How does an antibody grip a surface where acidic side chains, arginines and nonpolar groups lie side by side? Each charge needs a partner to make up for the water it loses on burial, and a group that suits one neighbor may repel the next. That is the problem posed by this site on a HicA-family addiction module toxin from the Terrabacteria group.

The target sequence is: MAQRPKRATGRQLVRALERLGWRVDRTKGSHHIMRHPEFRRTTLSIPVHGNQALPIGTLMNILKDAQVDVERFNELV

The starting antibody Fv is: VH: EVQLVESGGGLVQPGGSLRLSCAASGFYFEVYDMVWVRQAPGKGLEWVAFIRGYDGSTYYADTMKGRFTISRDNSKNTLYLQMNSLRAEDTAVYYCTRFQFFTLAFDVWGQGTLVTVSS VL: DIQMTQSPSSLSASVGDRVTITCSASSSVSYVYWYQQKPGKSPKPWIYRTSNLASGVPSRFSGSGSGTDFTLTISSLQPEDFATYYCQHYYRGRVTFGQGTKVEIK

Predicted structure:
Amino acid sequence: MAQRPKRATGRQLVRALERLGWRVDRTKGSHHIMRHPEFRRTTLSIPVHGNQALPIGTLMNILKDAQVDVERFNELV
Amino acid sequence: EVQLVESGGGLVQPGGSLRLSCAASGFYFEVYDMVWVRQAPGKGLEWVAFIRGYDGSTYYADTMKGRFTISRDNSKNTLYLQMNSLRAEDTAVYYCTRFQFFTLAFDVWGQGTLVTVSS
Amino acid sequence: DIQMTQSPSSLSASVGDRVTITCSASSSVSYVYWYQQKPGKSPKPWIYRTSNLASGVPSRFSGSGSGTDFTLTISSLQPEDFATYYCQHYYRGRVTFGQGTKVEIK
């Protein structure tokens, strides 16, 4: 049974990814650009708009790119 | 190169205590969840304990309740298992293994360390 | 905790045979994982998330299933496939292994 991700702001997603070793490398506009020391060719772009929750599609695409299982993400937020 | 090396096994009498260590190298240890799994001679794999990298939360198989403590020292890249009140049925090879956060598989295993509990 | 029951506990088969190992969960699970272990060696990840082969696993292996019933299949058994296979489930920090299926040469 596939789980749905919890709703999360960009800030909450950044914090969850940091807990998995991703680090903000730089910001570009409202986006936090993140890198991981073990996935050096992959970068993530996380929109951060105050307390506004990410659209579900955006959240799912970022989790897919980060290779983070939804169940694991829900444990981190 | 990613490696896990267990140590600290040996012969111990029933009721005794033993601390196992697992030295990790070649990866960013502190972000990975780590696990102890054991295997009695001629028997199957049995989960013992799980510790998260992020917050250090711990989980135990019900059969180990209250007797075993999993811990980690991220500054030393080392995982530990403190075993108290040992019984003959705790005799097994003890493996440490790494929980891969994106596959959710146990992707790296040590060679194991033998614990023998007998009079 | 969810119990994982493998069937059969052991089997004998000839090189070239099609082999199927089943793993049944006591309640519905999202994924199962499979490990191969040879005598005197540590287990190796074999199949993750039910159907994805781990790196280096030959294509004659496949995994399938959903809900409570999962399988590992070897389409044409090879000499190096004689081993014990374990299914495993993870949920929120808790882990359960099946009891194992030993595959032996006939």

Numbering runs sequentially along each chain, and residues with no heavy-chain or light-chain label belong to the target. All structures and binding effects here are inferred by computation, not observed. Each candidate is built from, and compared with, the best design so far, called the reference.

What happens with heavy-chain D33V? The aspartate, in CDR-H1, forms a salt bridge with the target's Arg72.

Result: The candidate ranks worse, and its placement on the target is uncertain. Valine has no charge to offer the arginine, which probably explains the drop.

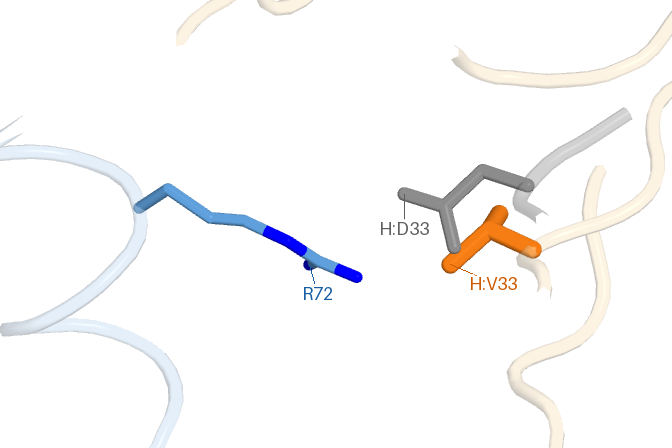
Heavy-chain D33V with target Arg72; close-ups show the old side chain in gray, the new one in orange and target residues in blue. Each close-up shows one of several predicted models, with close polar atoms joined by dashes; some don't hold up in repeat predictions, and the text doesn't count them.

How does heavy-chain Y54Q fare? This CDR-H2 tyrosine rests against Arg19 and Leu76.

Result: The edit is predicted to be deleterious, with no reliable binding geometry. A flexible amide may be a poor substitute for a flat ring against those side chains.

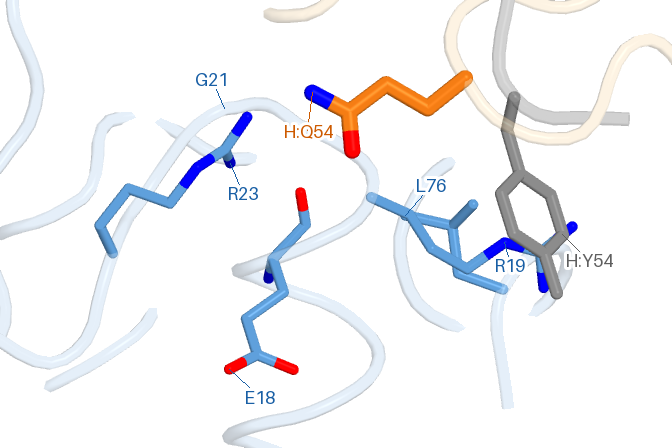
Heavy-chain Y54Q with target Glu18, Arg19, Gly21, Arg23 and Leu76.

Can a small polar residue serve opposite Arg72? Heavy-chain D33S replaces the salt-bridging aspartate with serine.

Result: It ranks lower, and the complex cannot be modelled with confidence. Valine and serine both fall short, suggesting that the negative charge matters.

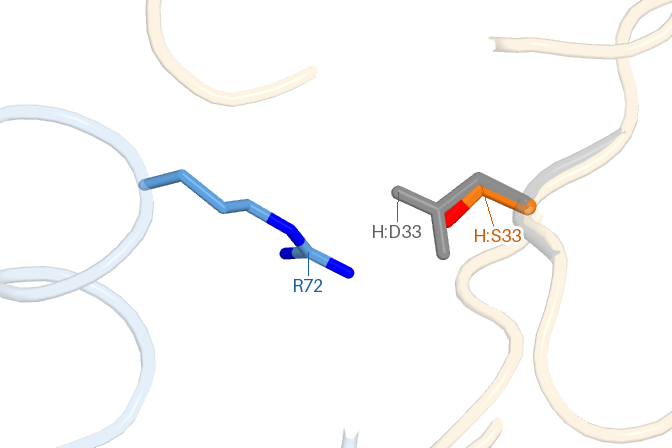
Heavy-chain D33S, laid onto the earlier design's pose, with target Arg72.

What about heavy-chain Y54T together with light-chain R49H? The tyrosine lies on Arg19 and Leu76, while the CDR-L2 arginine pairs with Asp69.

Result: The pair comes out behind in the prediction, without a dependable pose. Threonine lacks the ring, and histidine is shorter than arginine and mostly neutral, so either edit could be responsible.

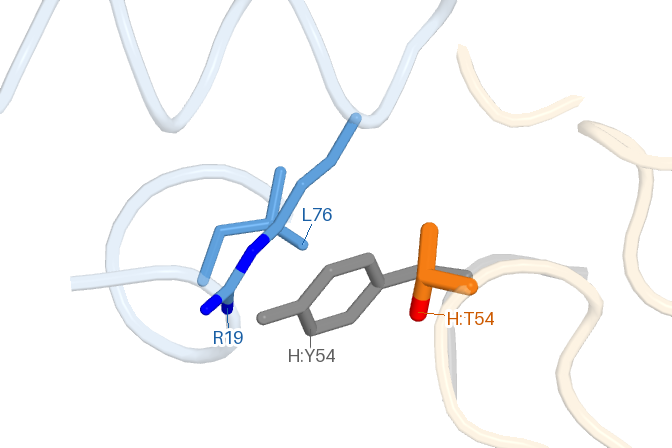
Heavy-chain Y54T with target Arg19 and Leu76.

What does an acid do beside Arg19? Heavy-chain Y54E puts glutamate where tyrosine contacts that arginine and Leu76.

Result: This is predicted to impair binding, and the docking is again uncertain. Any attraction to Arg19 apparently fails to replace the ring's packing.

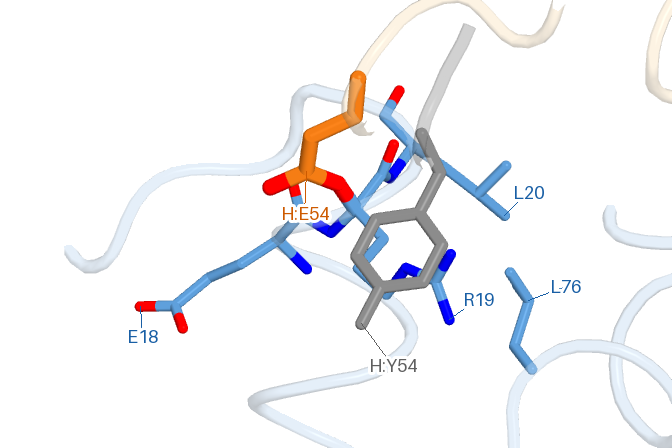
Heavy-chain Y54E with target Glu18, Arg19, Leu20 and Leu76.

How much does the ring at heavy-chain Phe102 contribute? F102A trims this CDR-H3 residue, which leans on Phe39 and Gln67.

Result: The edit is predicted to be neutral and is not kept. Alanine still reaches Gln67 but loses Phe39, so that ring contact seems to add little in this design.

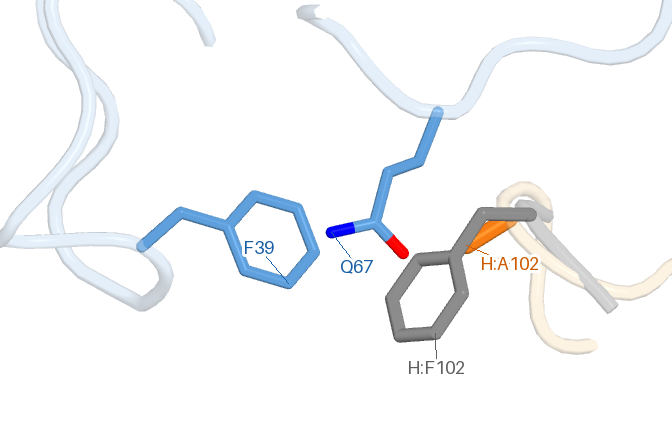
Heavy-chain F102A with target Phe39 and Gln67.

What follows from combining heavy-chain Y28P and R52G? The CDR-H1 tyrosine packs against Pro37 and Glu38, with a backbone hydrogen bond to the latter. The CDR-H2 arginine bridges to Glu75 but also sits near the like charge of Arg72.

Result: The candidate ranks worse, and no trustworthy arrangement emerges. A lost salt bridge or altered loop shapes could explain this, but the two effects cannot be separated.

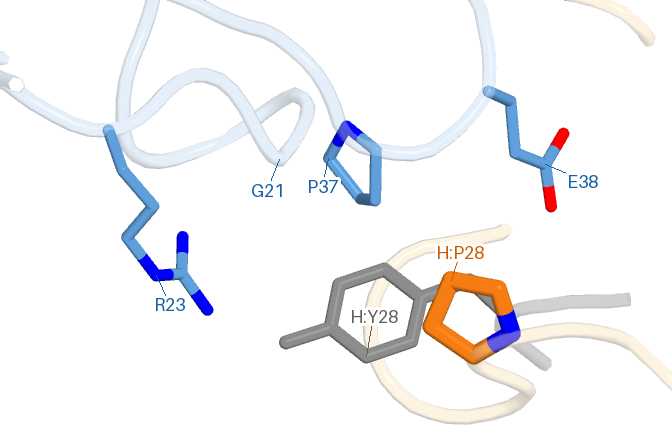
Heavy-chain Y28P with target Gly21, Arg23, Pro37 and Glu38.

How do heavy-chain Y54F and F101N act together? The tyrosine contacts Arg19 and Leu76, and the CDR-H3 phenylalanine contacts Leu20 and Phe39.

Result: The candidate ranks better and becomes the reference, carrying both edits forward. Heavy-chain Phe54 stays on Arg19, though no longer on Leu76, and heavy-chain Asn101 hydrogen-bonds to Arg72. Light-chain Ser30 loses a hydrogen bond to the Met1 backbone. Keeping a ring while giving Arg72 another polar partner is a plausible explanation, although this comparison cannot divide the credit.

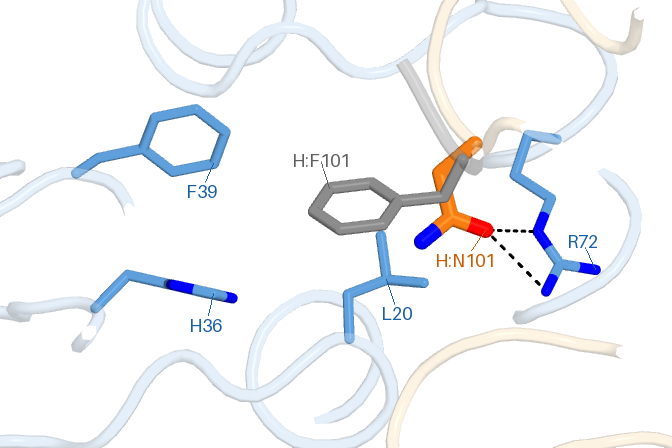
Heavy-chain F101N with target Leu20, His36, Phe39 and Arg72.

Does the type of positive side chain matter in light-chain R92K? The CDR-L3 arginine only grazes Glu75.

Result: The ranking is essentially unchanged, so arginine stays. Lysine makes the same glancing contact, probably too peripheral to count for much.

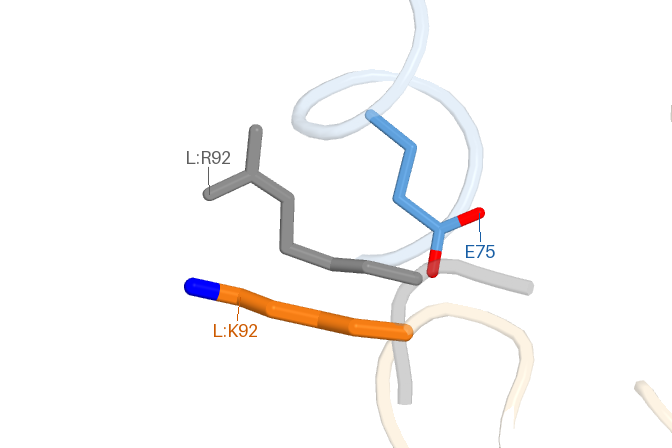
Light-chain R92K with target Glu75.

What is the effect of light-chain Y31R? This CDR-L1 tyrosine just brushes Gln3 and Glu71.

Result: The edit is predicted to improve binding and joins the reference. The arginine forms salt bridges with Asp69 and Glu71 and lies against the latter, while heavy-chain Arg52 gains packing on Glu75. Its length and charge likely let it engage two acids that tyrosine left largely unused.

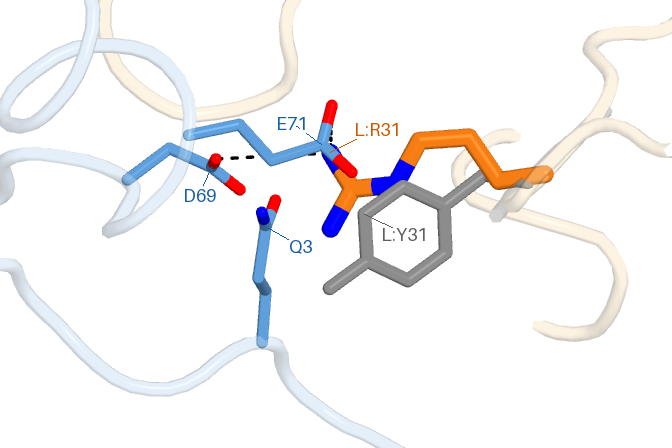
Light-chain Y31R with target Gln3, Asp69 and Glu71.

What if light-chain Arg92 loses its charge through R92T? In the current reference it sits near Lys6, another positive residue.

Result: The candidate ranks about level and is set aside. Threonine removes the like-charge pairing and skims Glu75, while heavy-chain Arg52 loses its packing there. The position appears tolerant.

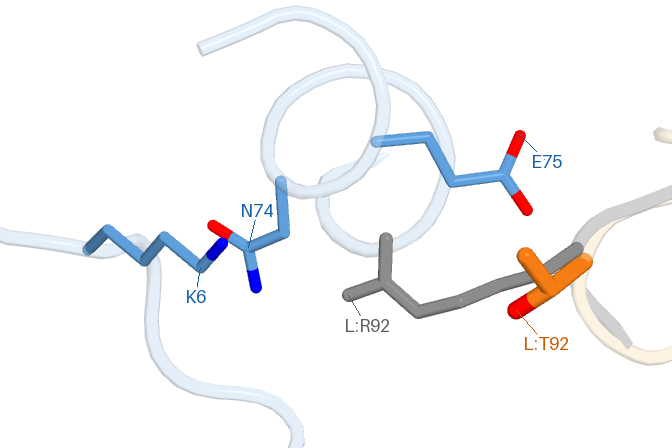
Light-chain R92T with target Lys6, Asn74 and Glu75.

Can leucine stand in for tyrosine in light-chain Y90L? This CDR-L3 residue both hydrogen-bonds to Glu75 and packs against it.

Result: The candidate ranks far lower. Leucine makes no lasting contact, heavy-chain Arg52 loses its salt bridge and packing with Glu75, and heavy-chain Val31 leaves Leu20. The tyrosine may hold Glu75 in place for a wider network, though this edit cannot distinguish ring from hydroxyl.

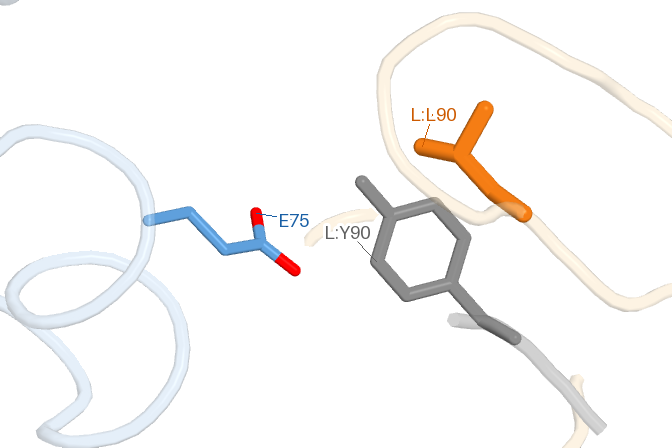
Light-chain Y90L with target Glu75.

Where does heavy-chain Y28N lead? The tyrosine now hydrogen-bonds to Arg23, besides packing on Pro37 and Glu38 and making its backbone bond to Glu38.

Result: It comes out ahead in the prediction and becomes the reference. Asparagine has no persistent target contact, and heavy-chain Val31 loses Leu20, but heavy-chain Phe102 gains packing on Leu20, His36 and Phe39. Releasing the tyrosine's hold may let CDR-H3 settle more closely into that patch.

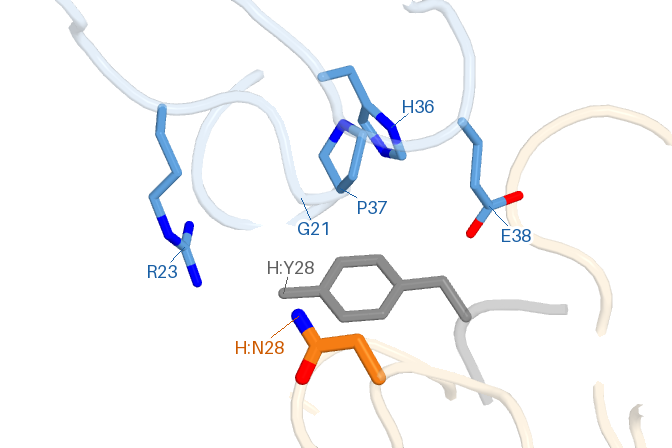
Heavy-chain Y28N with target Gly21, Arg23, His36, Pro37 and Glu38.

How does a branched nonpolar residue behave in light-chain R31L? The arginine bridges Asp69 and Glu71 and packs on Glu71.

Result: The edit is predicted to be strongly deleterious. Leucine makes no stable contact with the target, and the bridge from heavy-chain Arg52 to Glu75 also disappears. A short hydrocarbon presumably has little to offer two carboxylates.

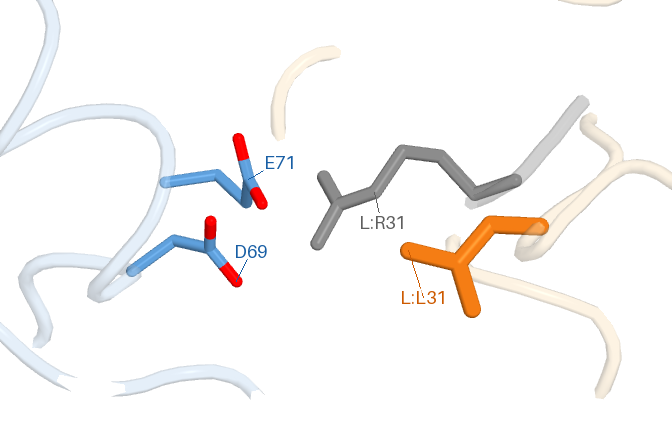
Light-chain R31L with target Asp69 and Glu71.

And a longer, flexible side chain? Light-chain R31M replaces the same arginine, partner to Asp69 and Glu71, with methionine.

Result: This too ranks much worse. Methionine makes only a faint contact with Asp69. Alongside the tyrosine and leucine results, that points to arginine's charged, hydrogen-bonding tip as the useful feature.

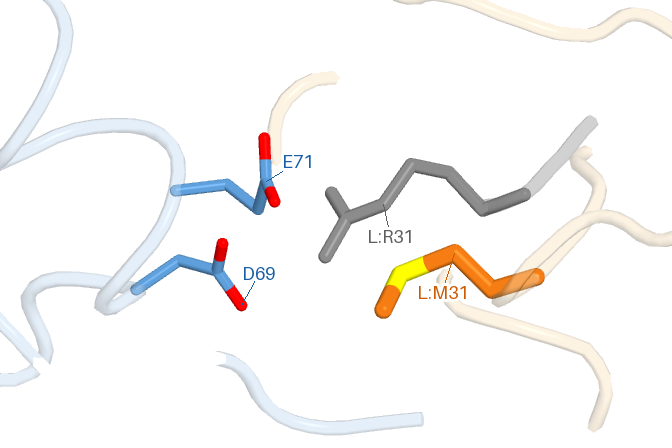
Light-chain R31M with target Asp69 and Glu71.

What does the single reversion heavy-chain N101F do? The asparagine hydrogen-bonds to Arg72 and now also rests on Leu20.

Result: The candidate falls far behind in the prediction, and the pose shifts. Phenylalanine packs on Leu20 and Phe39, and heavy-chain Val31 regains Leu20. However, the hydrogen bond is gone, heavy-chain Phe99 leaves Arg72, and heavy-chain Phe102 leaves Leu20 and His36. This isolates asparagine's value in the current reference, likely because it bonds to Arg72 while leaving room for neighboring rings.

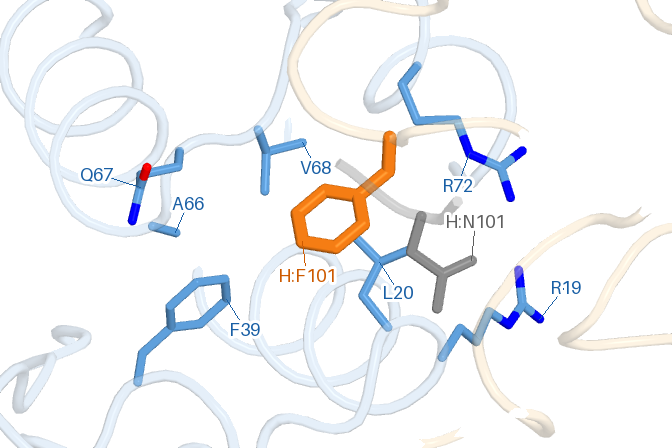
Heavy-chain N101F with target Arg19, Leu20, Phe39, Ala66, Gln67, Val68 and Arg72.

What comes of pairing heavy-chain N28Y with T103N? Neither the CDR-H1 asparagine nor the CDR-H3 threonine holds a regular contact with the target.

Result: The pair ranks lower. The tyrosine recovers its contacts with Pro37 and Glu38, the new asparagine stays unengaged, and heavy-chain Leu104 picks up Glu71. Heavy-chain Phe102 loses Leu20, His36 and Phe39. That mirrors the Y28N trade, although T103N may also contribute.

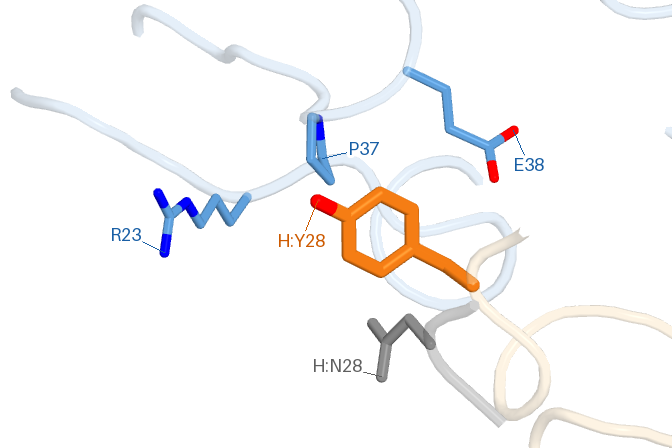
Heavy-chain N28Y with target Arg23, Pro37 and Glu38.

The best design overall carries heavy-chain Y28N, Y54F and F101N with light-chain Y31R. It ranks far above the start, with moderate confidence in its predicted interface.

Its sequence is: VH: EVQLVESGGGLVQPGGSLRLSCAASGFNFEVYDMVWVRQAPGKGLEWVAFIRGFDGSTYYADTMKGRFTISRDNSKNTLYLQMNSLRAEDTAVYYCTRFQNFTLAFDVWGQGTLVTVSS VL: DIQMTQSPSSLSASVGDRVTITCSASSSVSRVYWYQQKPGKSPKPWIYRTSNLASGVPSRFSGSGSGTDFTLTISSLQPEDFATYYCQHYYRGRVTFGQGTKVEIK

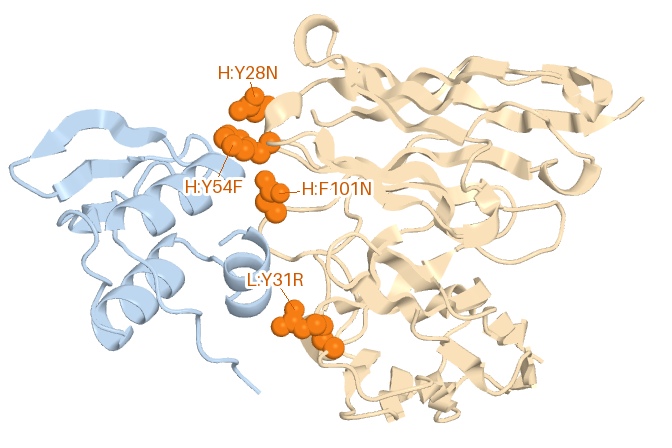
The final complex, with the target in pale blue, the binder in pale orange and side chains that differ from the start as orange spheres.

For this target, the predictions favor a binder that gives the charges along Asp69 to Glu75 specific partners. Arg72 takes an acid at heavy-chain 33 and a small amide at heavy-chain 101. Asp69 and Glu71 take arginine at light-chain 31, and Glu75 takes tyrosine at light-chain 90. Light-chain Arg49 and heavy-chain Arg52 add bridges to Asp69 and Glu75, though neither was edited alone.

Rings are favored selectively. One at heavy-chain 54 covers Arg19. Heavy-chain Phe102 ends up against Leu20, His36, Phe39, Gln67 and Val68, although it was dispensable in the starting design and was not retested. Light-chain 92 accepts arginine, lysine or threonine.

The predictions disfavor uncharged replacements at heavy-chain 33, nonpolar side chains facing the acids, and polar substitutes for the ring at heavy-chain 54. They also disfavor tyrosine at heavy-chain 28 and phenylalanine at heavy-chain 101, whose own contacts appear to come at the expense of the fit of CDR-H3.